Substitutions in a nanobody modelled against an archaeal serine–tRNA ligase

The target is an archaeal serine–tRNA ligase, the enzyme that attaches serine to its tRNA. The sequence used may cover only one domain.

Target sequence: MIEPSELPIKMVGVSQCFRREVGAHGLSDRGIWRVHQFTKVEQIVICHPDDSWSHHEELLDNAVSLWDSLGLHYRVVNICTGDMGTVAAKKYDLEAWLPGADAYKEVVSCSNCTDYQANRLRMRYRTKEGNEAVHTLNSTAIATSRALVAILEQNQLEDGRVSVPDALRPYMGGQKVLQPLGA

The site consists of β-strands and the helices and loop beside them. The binder is a nanobody of 122 residues that meets this surface with its three variable loops, CDR1, CDR2 and CDR3.

Starting sequence: QVQLQESGGGLVQAGGSLRLSCAKSGRGSSNYNMGWFRQAPGKEREFVAAIEWIAGDTNYADSVKGRFTILRDKGMNTAYLQMNSLEPEDTAVYYCAASRFREVEEDTVKFWGQGTQVTVSS

Folding the sequences together gives this model.
């Protein structure tokens, strides 16, 4: 039970994610190859139902601001809820431009799940008329594997070097370019 | 903040042509897809044309297909609307629009220009 004064609850999760060649649970693909690991930063909001659409836009703006700060080209796409149509009432994707693929590829998913997840988890808040379900929202902020591909593809110079986004340079000792290995 | 500066409106005789320009400026402006909307007196603002900024895909309202062409100059960060075979029914205030969305629609537009008047005389 949540008191209304506790809403909204905003959280950021940072997780290490793995792509596994072998499912841990008996899949026929039995590769014992090392899994690819990446970091995912996610945003989560639990809020009053009346506020969830405004939080959905805020989550999108947070993701967009992060991708803008990297200087990367992307677009926003409205997604119909065809897949698992009851999980999210509304969903935005960000798609980054990948010159090597000559295509946009998904890099962020930003969903307003409304009360669907709240009902399944029995997350409610107190009102004068009783307890009501909260709304929940979740959005990728960034996944390092997809962000790295976008940086390497979009920032490649003619000579094979890659320009480091301005926002990252303080964390890389001021380095402005990545050099290719060897000649 | 993205800013939009329209120009090129005016008075033209039926059958004539005009080219509207919309320069965009500000941080991140290159991520915005561009479009044109118009509003005739006593009517709601309606979609005219849009262009996806990076890929270049275009789309038009049925009423202007074949007569209007939306163009972009990425180097000048400017969108254009070439309007040919103008009819009196094209008389309206034309608004430049910027959207981060693939589809440029009234509810996906984040920035609007101030509007430029186009008047087509009989």
């Amino acid at each position: 039970m949540i008191e209304p004064s506790e809403l909204p609850i905003k959280m950021v999760g940072v997780s290490q994610c793995f792509r596994r060649e072998v499912g841990a649970h008996g899949l026929s693909d039995r590769g014992i190859w090392r899994v690819h690991q990446f970091t995912k930063v996610e945003q989560i909001v639990i809020c009053h139902p009346d506020d969830s659409w405004s939080h959905h836009e805020e989550l999108l703006d947070n993701a967009v601001s992060l991708w803008d700060s990297l200087g990367l080209h992307y677009r926003v796409v409205n997604i119909c809820t065809g897949d698992m149509g009851t999980v999210a009432a509304k969903k935005y994707d960000l798609e980054a431009w990948l010159p090597g693929a000559d295509a946009y590829k998904e890099v962020v998913s930003c969903s307003n799940c409304t009360d669907y997840q709240a009902n399944r988890l029995r997350m409610r808040y107190r009102t004068k008329e009783g307890n009501e379900a909260v709304h929940t929202l979740n959005s990728t902020a960034i996944a390092t594997s997809r962000a790295l591909v976008a940086i390497l593809e979009q920032n490649q110079l003619e000579d094979g070097r890659v320009s480091v986004p301005d926002a990252l340079r303080p964390y890389m000792g001021g380095q402005k370019v990545l050099q290719p290995l060897g000649a | 903040q993205v800013q939009l500066q329209e120009s090129g409106g005016g008075l033209v005789q039926a059958g004539g042509s005009l080219r509207l320009s919309c320069a965009k400026s500000g941080r991140g402006s290159s991520n915005y897809n561009m479009g044109w909307f118009r509003q005739a007196p006593g009517k709601e603002r309606e979609f005219v044309a849009a262009i996806e900024w990076i890929a270049g895909d275009t789309n038009y309202a049925d009423s202007v297909k074949g007569r209007f062409t939306i163009l972009r100059d990425k180097g000048m960060n400017t969108a254009y609307l070439q309007m040919n075979s103008l009819e009196p029914e094209d008389t309206a205030v034309y608004y430049c629009a910027a959207s981060r969305f693939r589809e440029v629609e009234e509810d996906t537009v984040k920035f609007w220009g101030q509007g430029t008047q186009v008047t087509v005389s009989s």

All structures and binding effects described here come from computation, not from experiment. Residues are numbered sequentially along each chain, not by an antibody scheme. Every substitution is in the binder and is made on the current lead, the best design so far, which at first is the starting sequence.

The first design is Ile54→Pro/Arg100→Tyr/Arg102→Tyr. Ile54, in CDR2, rests against target His73 and Trp97. In CDR3, Arg100 forms a salt bridge with target Asp61 and touches Val64, while Arg102 lies against target Arg75 and Val77. Both arginines form backbone hydrogen bonds with the backbone of target Val76. Given these substitutions, the binder is predicted to bind worse, and the lead is kept. No reliable binding pose emerges, so new contacts are unknown, but two rigid rings may disturb the pairing of CDR3 with the target strand.

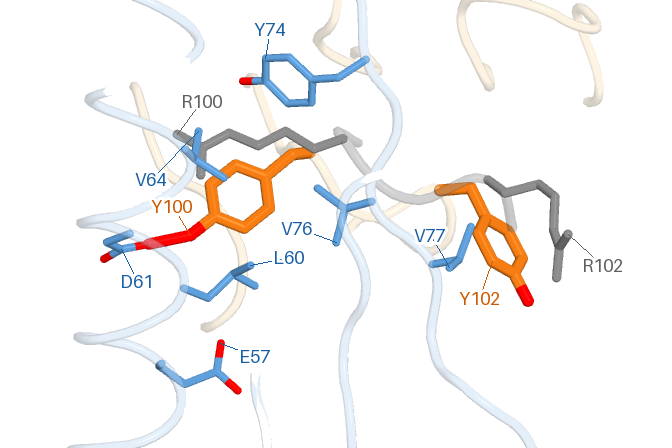
Arg100→Tyr/Arg102→Tyr near target Asp61, Val64, Val76 and Val77, with old side chains in gray, new ones in orange and target residues in blue. These views use one predicted model apiece and draw its polar contacts as dashes; the discussion ignores those that don't recur across predictions.

Phe101→Leu/Arg102→Leu changes adjacent CDR3 residues. Phe101 sits against target Val76, Asn78 and Tyr92, and Arg102 lies close to the like charge of target Arg75. The predicted interface becomes much weaker, and the design is dropped. It cannot be placed with confidence. Any benefit from removing charge repulsion seems to be outweighed, perhaps by lost packing from the ring or the long arginine chain.

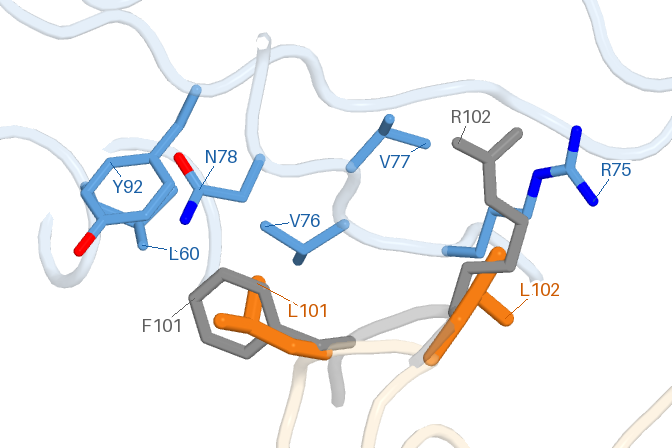
Phe101→Leu/Arg102→Leu beside target Arg75, Val76, Val77, Asn78 and Tyr92.

Ile54→Pro/Val104→Leu alters the CDR2 contact with target His73 and Trp97, along with a CDR3 residue that has no steady partner. According to the prediction, the binder becomes far worse at holding the target, so the lead stands. Its pose is uncertain. Proline is the likelier cause, since it replaces a contact residue and restricts the backbone, although an indirect effect of Leu104 is possible.

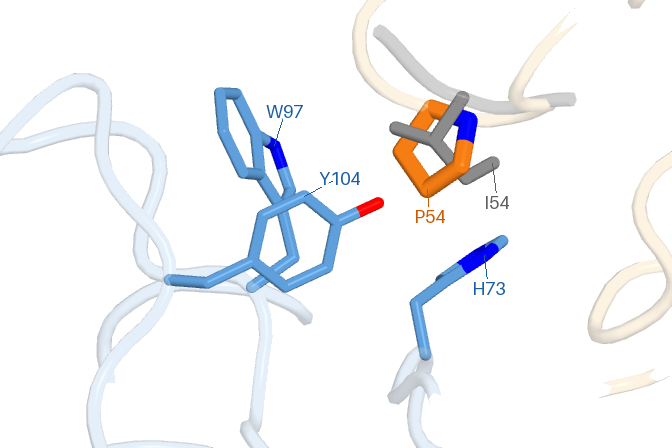
Ile54→Pro with target His73, Trp97 and Tyr104.

Phe101→Glu/Arg102→Gln/Thr108→Leu replaces the two residues lying along target Arg75 to Asn78, plus a CDR3 threonine that grazes target Asn78. Bearing these substitutions, the binder is expected to bind far less strongly, and none is retained. There is no dependable model of the complex. Burying a carboxylate beside target Val76 and Tyr92, where a phenyl ring sits in the lead, would probably be costly.

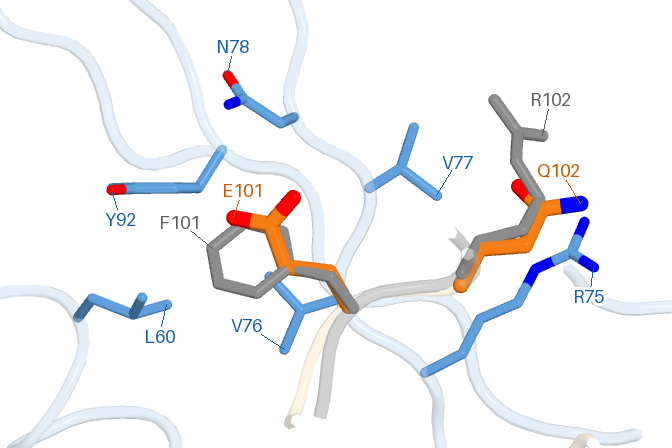
Phe101→Glu/Arg102→Gln near target Arg75, Val76, Asn78 and Tyr92.

In Ser30→Lys/Phe101→Tyr/Arg102→Ser, a CDR1 serine that brushes target His73 changes together with the same CDR3 pair. The modelled hold is much looser than that of the current lead, which remains in place. The contacts are unresolved. Tyrosine preserves the ring, but its hydroxyl may fit poorly, and serine is probably too short to reproduce the packing of Arg102.

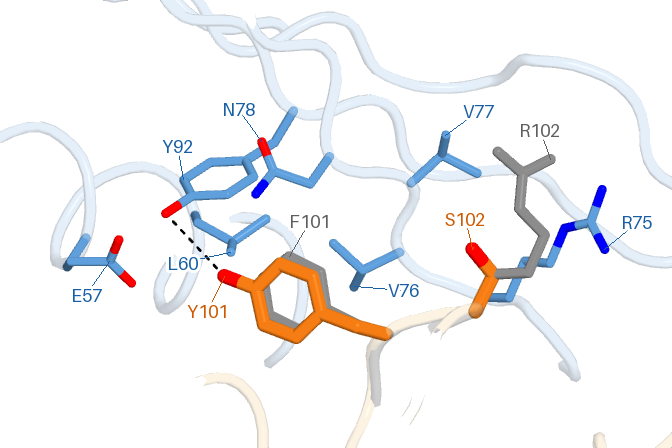
Phe101→Tyr/Arg102→Ser alongside target Arg75, Val76, Val77 and Tyr92.

Glu52→Trp/Ile54→Leu/Ala55→Met lies wholly in CDR2. Glu52 forms a salt bridge with target Arg75, Ile54 meets target His73 and Trp97, and Ala55 only just reaches target Tyr104. With these changes, predicted binding is far worse, and the design is set aside. No pose is well supported. The salt bridge is necessarily lost, and the added bulk may also crowd the loop.

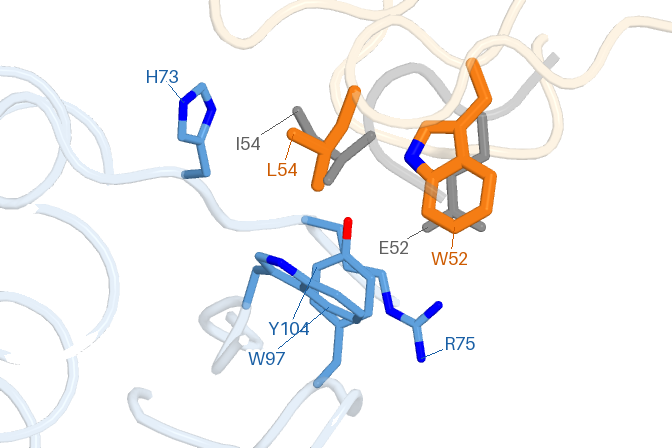
Glu52→Trp/Ile54→Leu with target His73, Arg75, Trp97 and Tyr104.

Asn31→His/Arg102→Val spans CDR1 and CDR3. Asn31 hydrogen-bonds to target Asp68 and to the backbone of Leu72 and Tyr74, and leans on Tyr74, while Arg102 covers target Arg75 and Val77. The computed interface becomes far weaker, leaving the lead unchanged. Without a trustworthy pose the effects cannot be separated, though a short, branched valine may cover the target strand less well than arginine.

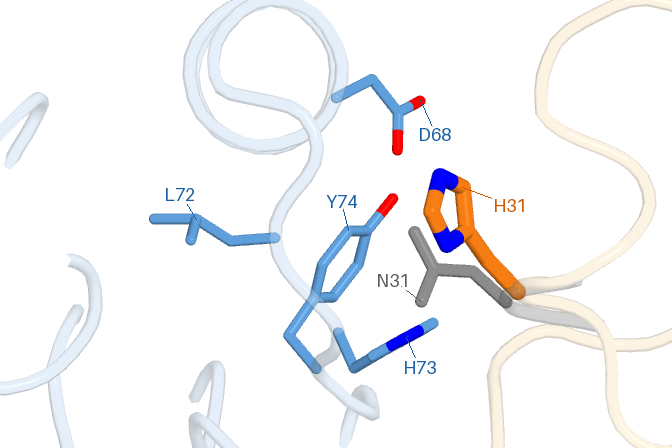
Asn31→His, laid onto the earlier design's pose, near target Asp68, Leu72, His73 and Tyr74.

Ser30→Ala/Phe101→Ala changes a marginal contact with target His73 and the ring that meets target Val76, Asn78 and Tyr92. In the prediction, the binder holds the target far less well, and the pair is discarded. Its placement is unclear. Because the change at position 30 is small and peripheral, loss of the ring is the more plausible explanation.

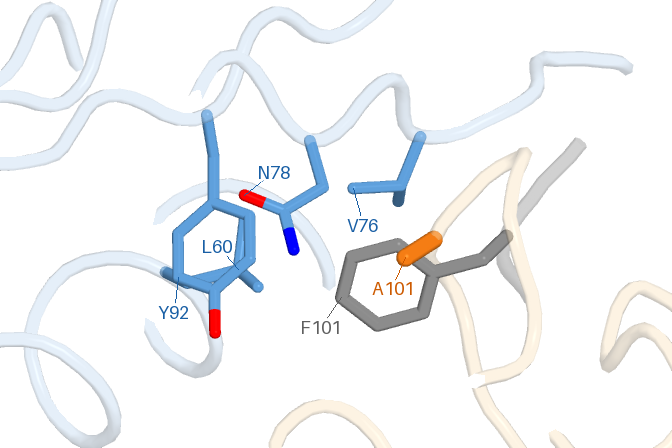
Phe101→Ala among target Leu60, Val76, Asn78 and Tyr92.

Ile54→Leu/Phe101→Leu/Lys110→Phe exchanges the hydrophobic residues facing target Trp97 and Tyr92, respectively, and a CDR3 lysine in slight contact with target Asp61. The resulting binder is predicted to bind much less strongly and is not carried forward. No reliable contacts can be assigned. All three new side chains are nonpolar, which suggests that hydrophobicity alone is insufficient and that shape matters.

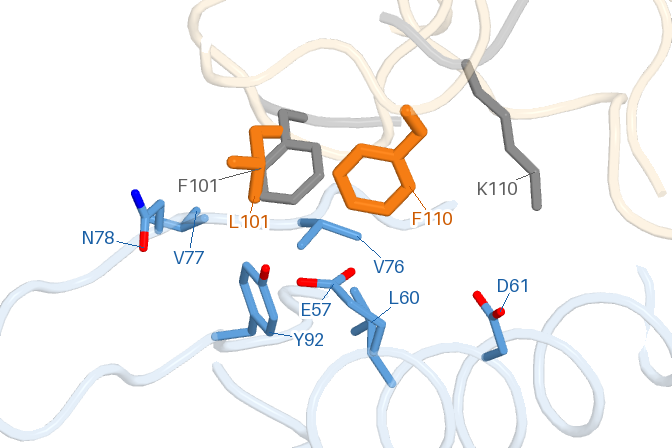
Phe101→Leu/Lys110→Phe near target Asp61, Val76, Asn78 and Tyr92.

Asn31→Ser/Ile54→Thr/Phe101→Tyr edits one contact in each loop, opposite target Asp68, Trp97 and Tyr92, respectively. It leaves the predicted hold far looser, and the current lead is kept. The bound arrangement is uncertain, but placing hydroxyl groups at two nonpolar contacts may make them harder to bury.

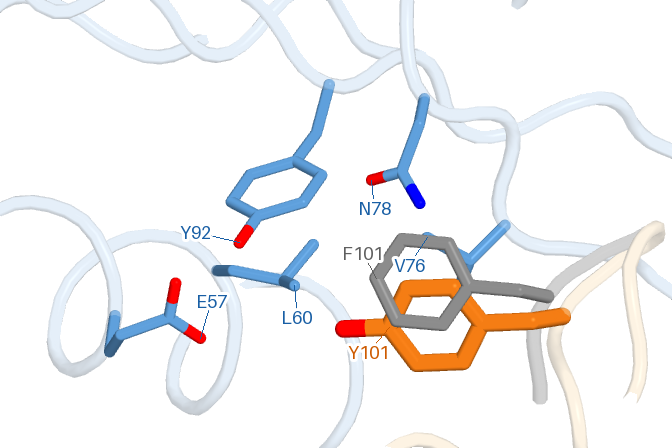
Phe101→Tyr with target Leu60, Val76, Asn78 and Tyr92.

Ser30→Arg/Phe101→Leu revisits the serine near target His73 and the ring against target Val76 and Tyr92. If given this pair, the binder is expected to bind far worse, so neither is adopted. Again the complex is poorly defined. Leucine at position 101 has now fared badly with three different sets of partners, which points to a preference for phenylalanine without isolating it.

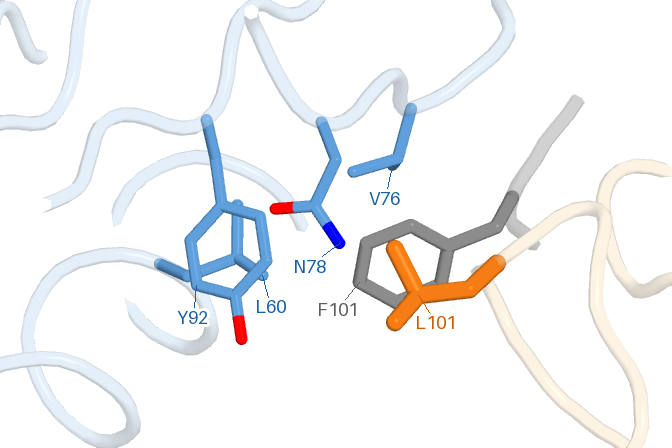
Phe101→Leu beside target Leu60, Val76, Asn78 and Tyr92.

Asn31→Leu/Glu52→Trp/Lys110→Arg replaces the hydrogen-bond partner of target Asp68, the salt-bridge partner of target Arg75 and the lysine skirting target Asp61. The modelled interface becomes much weaker, and the lead stays. No convincing pose is available to apportion the effect. However, both designs containing Trp52 fare poorly, consistent with a need for a smaller, acidic residue there.

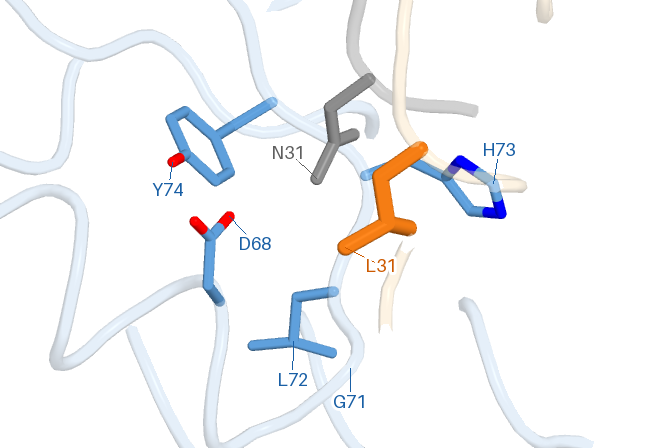
Asn31→Leu near target Asp68, Gly71, Leu72, His73 and Tyr74.

Asn31→Trp/Phe101→Tyr/Arg102→Met alters the CDR1 contact around target Tyr74 and the CDR3 contacts along target Arg75 to Asn78. The prediction makes this binder far worse at holding the target, and it is dropped. Its contacts cannot be established. Tryptophan may be too large at position 31, and the design also repeats Tyr101, seen in two earlier unfavorable combinations.

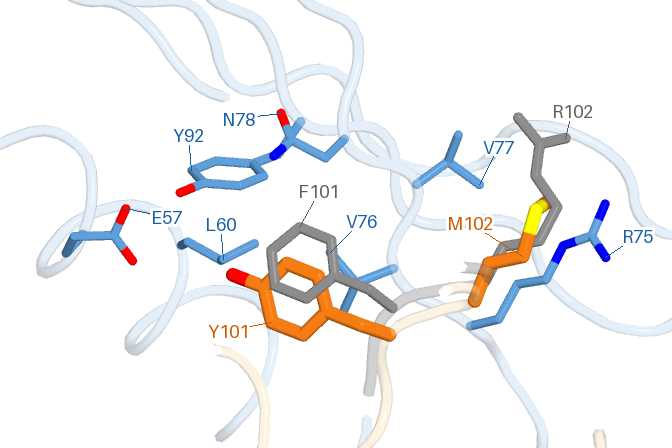
Phe101→Tyr/Arg102→Met with target Arg75, Val76, Val77 and Tyr92.

Ile54→Leu/Arg100→Gly changes the residue against target His73 and Trp97 and the arginine that engages target Asp61, Val64 and Val76. Bearing both substitutions, the binder has much lower predicted binding strength, and the lead is retained. No clear pose is found. Glycine cannot form a salt bridge and may loosen the CDR3 backbone, while the different branching of leucine could also contribute.

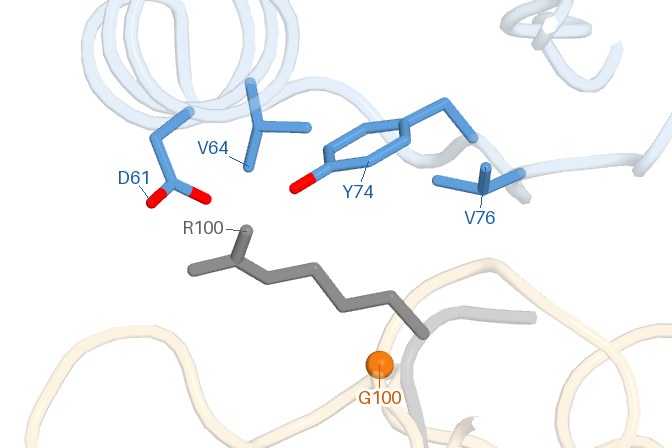
Arg100→Gly, laid onto the earlier design's pose, beside target Asp61, Val64, Tyr74 and Val76.

Glu52→Asp/Arg100→Lys exchanges the residues that form salt bridges with target Arg75 and Asp61, respectively. The predicted hold is tighter, and this design becomes the current lead. Asp52 keeps the bridge to target Arg75 and adds a hydrogen bond and packing with target Tyr104. Lys100 pairs with target Asp68 in place of Asp61, lies against and hydrogen-bonds to target Tyr74, and preserves the backbone bond to target Val76. Elsewhere, binder Ala55 gains contact with target Trp97, while binder Asn31 loses its bond to target Asp68 and its packing against Tyr74. Keeping both charges on shorter side chains may allow a closer fit, although neither substitution can be credited alone.

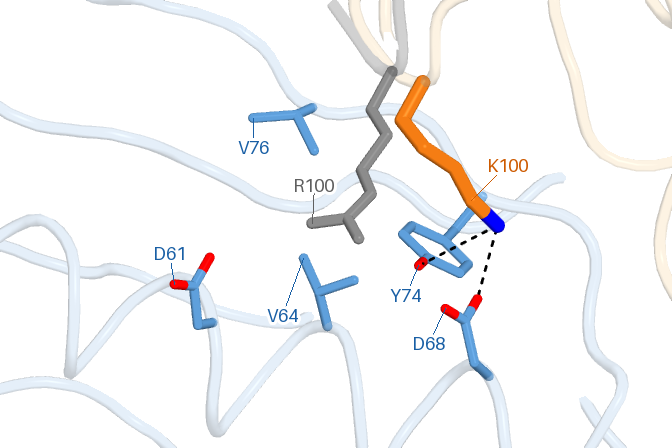
Arg100→Lys with target Asp61, Val64, Asp68, Tyr74 and Val76.

Asn31→Leu/Ile54→Val/Val104→Ile is made on the lead carrying Asp52 and Lys100. There, Asn31 hydrogen-bonds to target His73 and the backbone of Leu72 and Tyr74, Ile54 touches target His73 and Trp97, and Val104 has no stable contact. The computed interface becomes stronger, and all three substitutions are kept. Leu31 nestles against target Gly71, Leu72 and His73, Val54 retains both partners of isoleucine, and Ile104 still makes no steady contact. Binder Lys100 loses its hydrogen bond to target Tyr74, and binder Phe101 its contact with target Asn78. Nonpolar packing on the target loop may more than repay the lost hydrogen bonds, but the contacts do not settle which change is responsible. The poor result of the earlier Leu31 design may reflect its accompanying Trp52 or the different lead on which it was made.

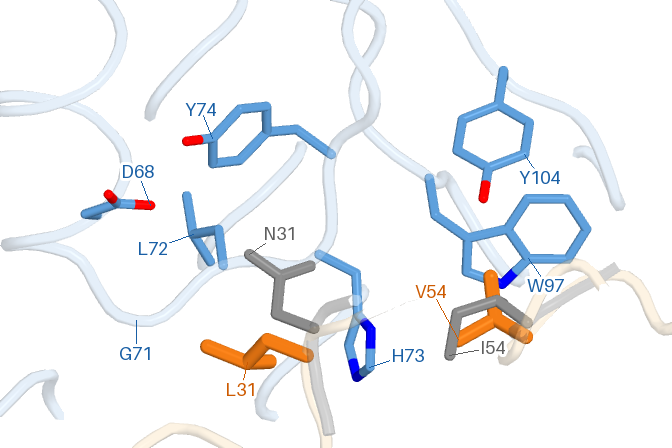
Asn31→Leu/Ile54→Val near target Gly71, Leu72, His73 and Trp97.

The best design overall therefore carries Asn31→Leu/Glu52→Asp/Ile54→Val/Arg100→Lys/Val104→Ile. It is predicted to bind far better than the starting nanobody, and its interface is modelled with moderate confidence.

Final sequence: QVQLQESGGGLVQAGGSLRLSCAKSGRGSSLYNMGWFRQAPGKEREFVAAIDWVAGDTNYADSVKGRFTILRDKGMNTAYLQMNSLEPEDTAVYYCAASKFREIEEDTVKFWGQGTQVTVSS

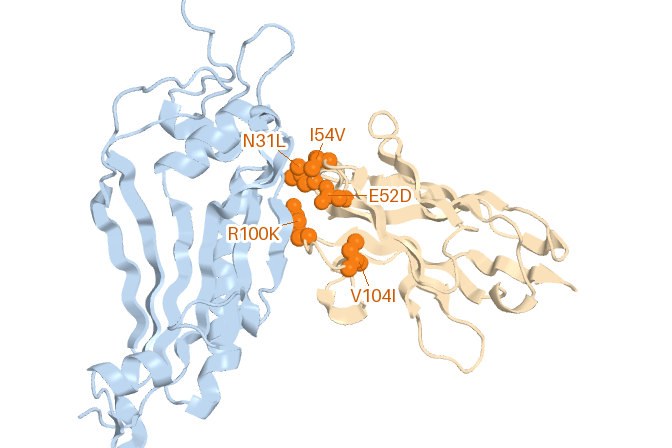
The whole final complex, with the target in pale blue, the binder in pale orange and side chains that differ from the start as orange spheres.

For this target, the predictions favor a CDR3 whose backbone pairs with target Val76 through binder positions 100 and 102. Position 100 suits a positive side chain, with lysine reaching target Asp68. Position 101 suits phenylalanine, set against target Val76 and Tyr92. Position 102 suits arginine, which lies along target Arg75 and Val77 despite the like charge. In CDR2, the favored arrangement is a short acid at 52 for target Arg75 and Tyr104, a β-branched nonpolar residue at 54 for target His73 and Trp97, and alanine at 55 against the same tryptophan. In CDR1, leucine at 31 covers the target loop from Gly71 to His73, and the unchanged Arg27 forms a salt bridge with target Asp166.

The predictions disfavor designs that replace binder Phe101 or Arg102, remove the charge at 52 or 100, or put proline, leucine or threonine at 54. Every design changes several residues at once, so these preferences are inferred from combinations. Taken together, they favor keeping the CDR3 packing and the charges at 52 and 100 while making modest adjustments to side-chain length and shape.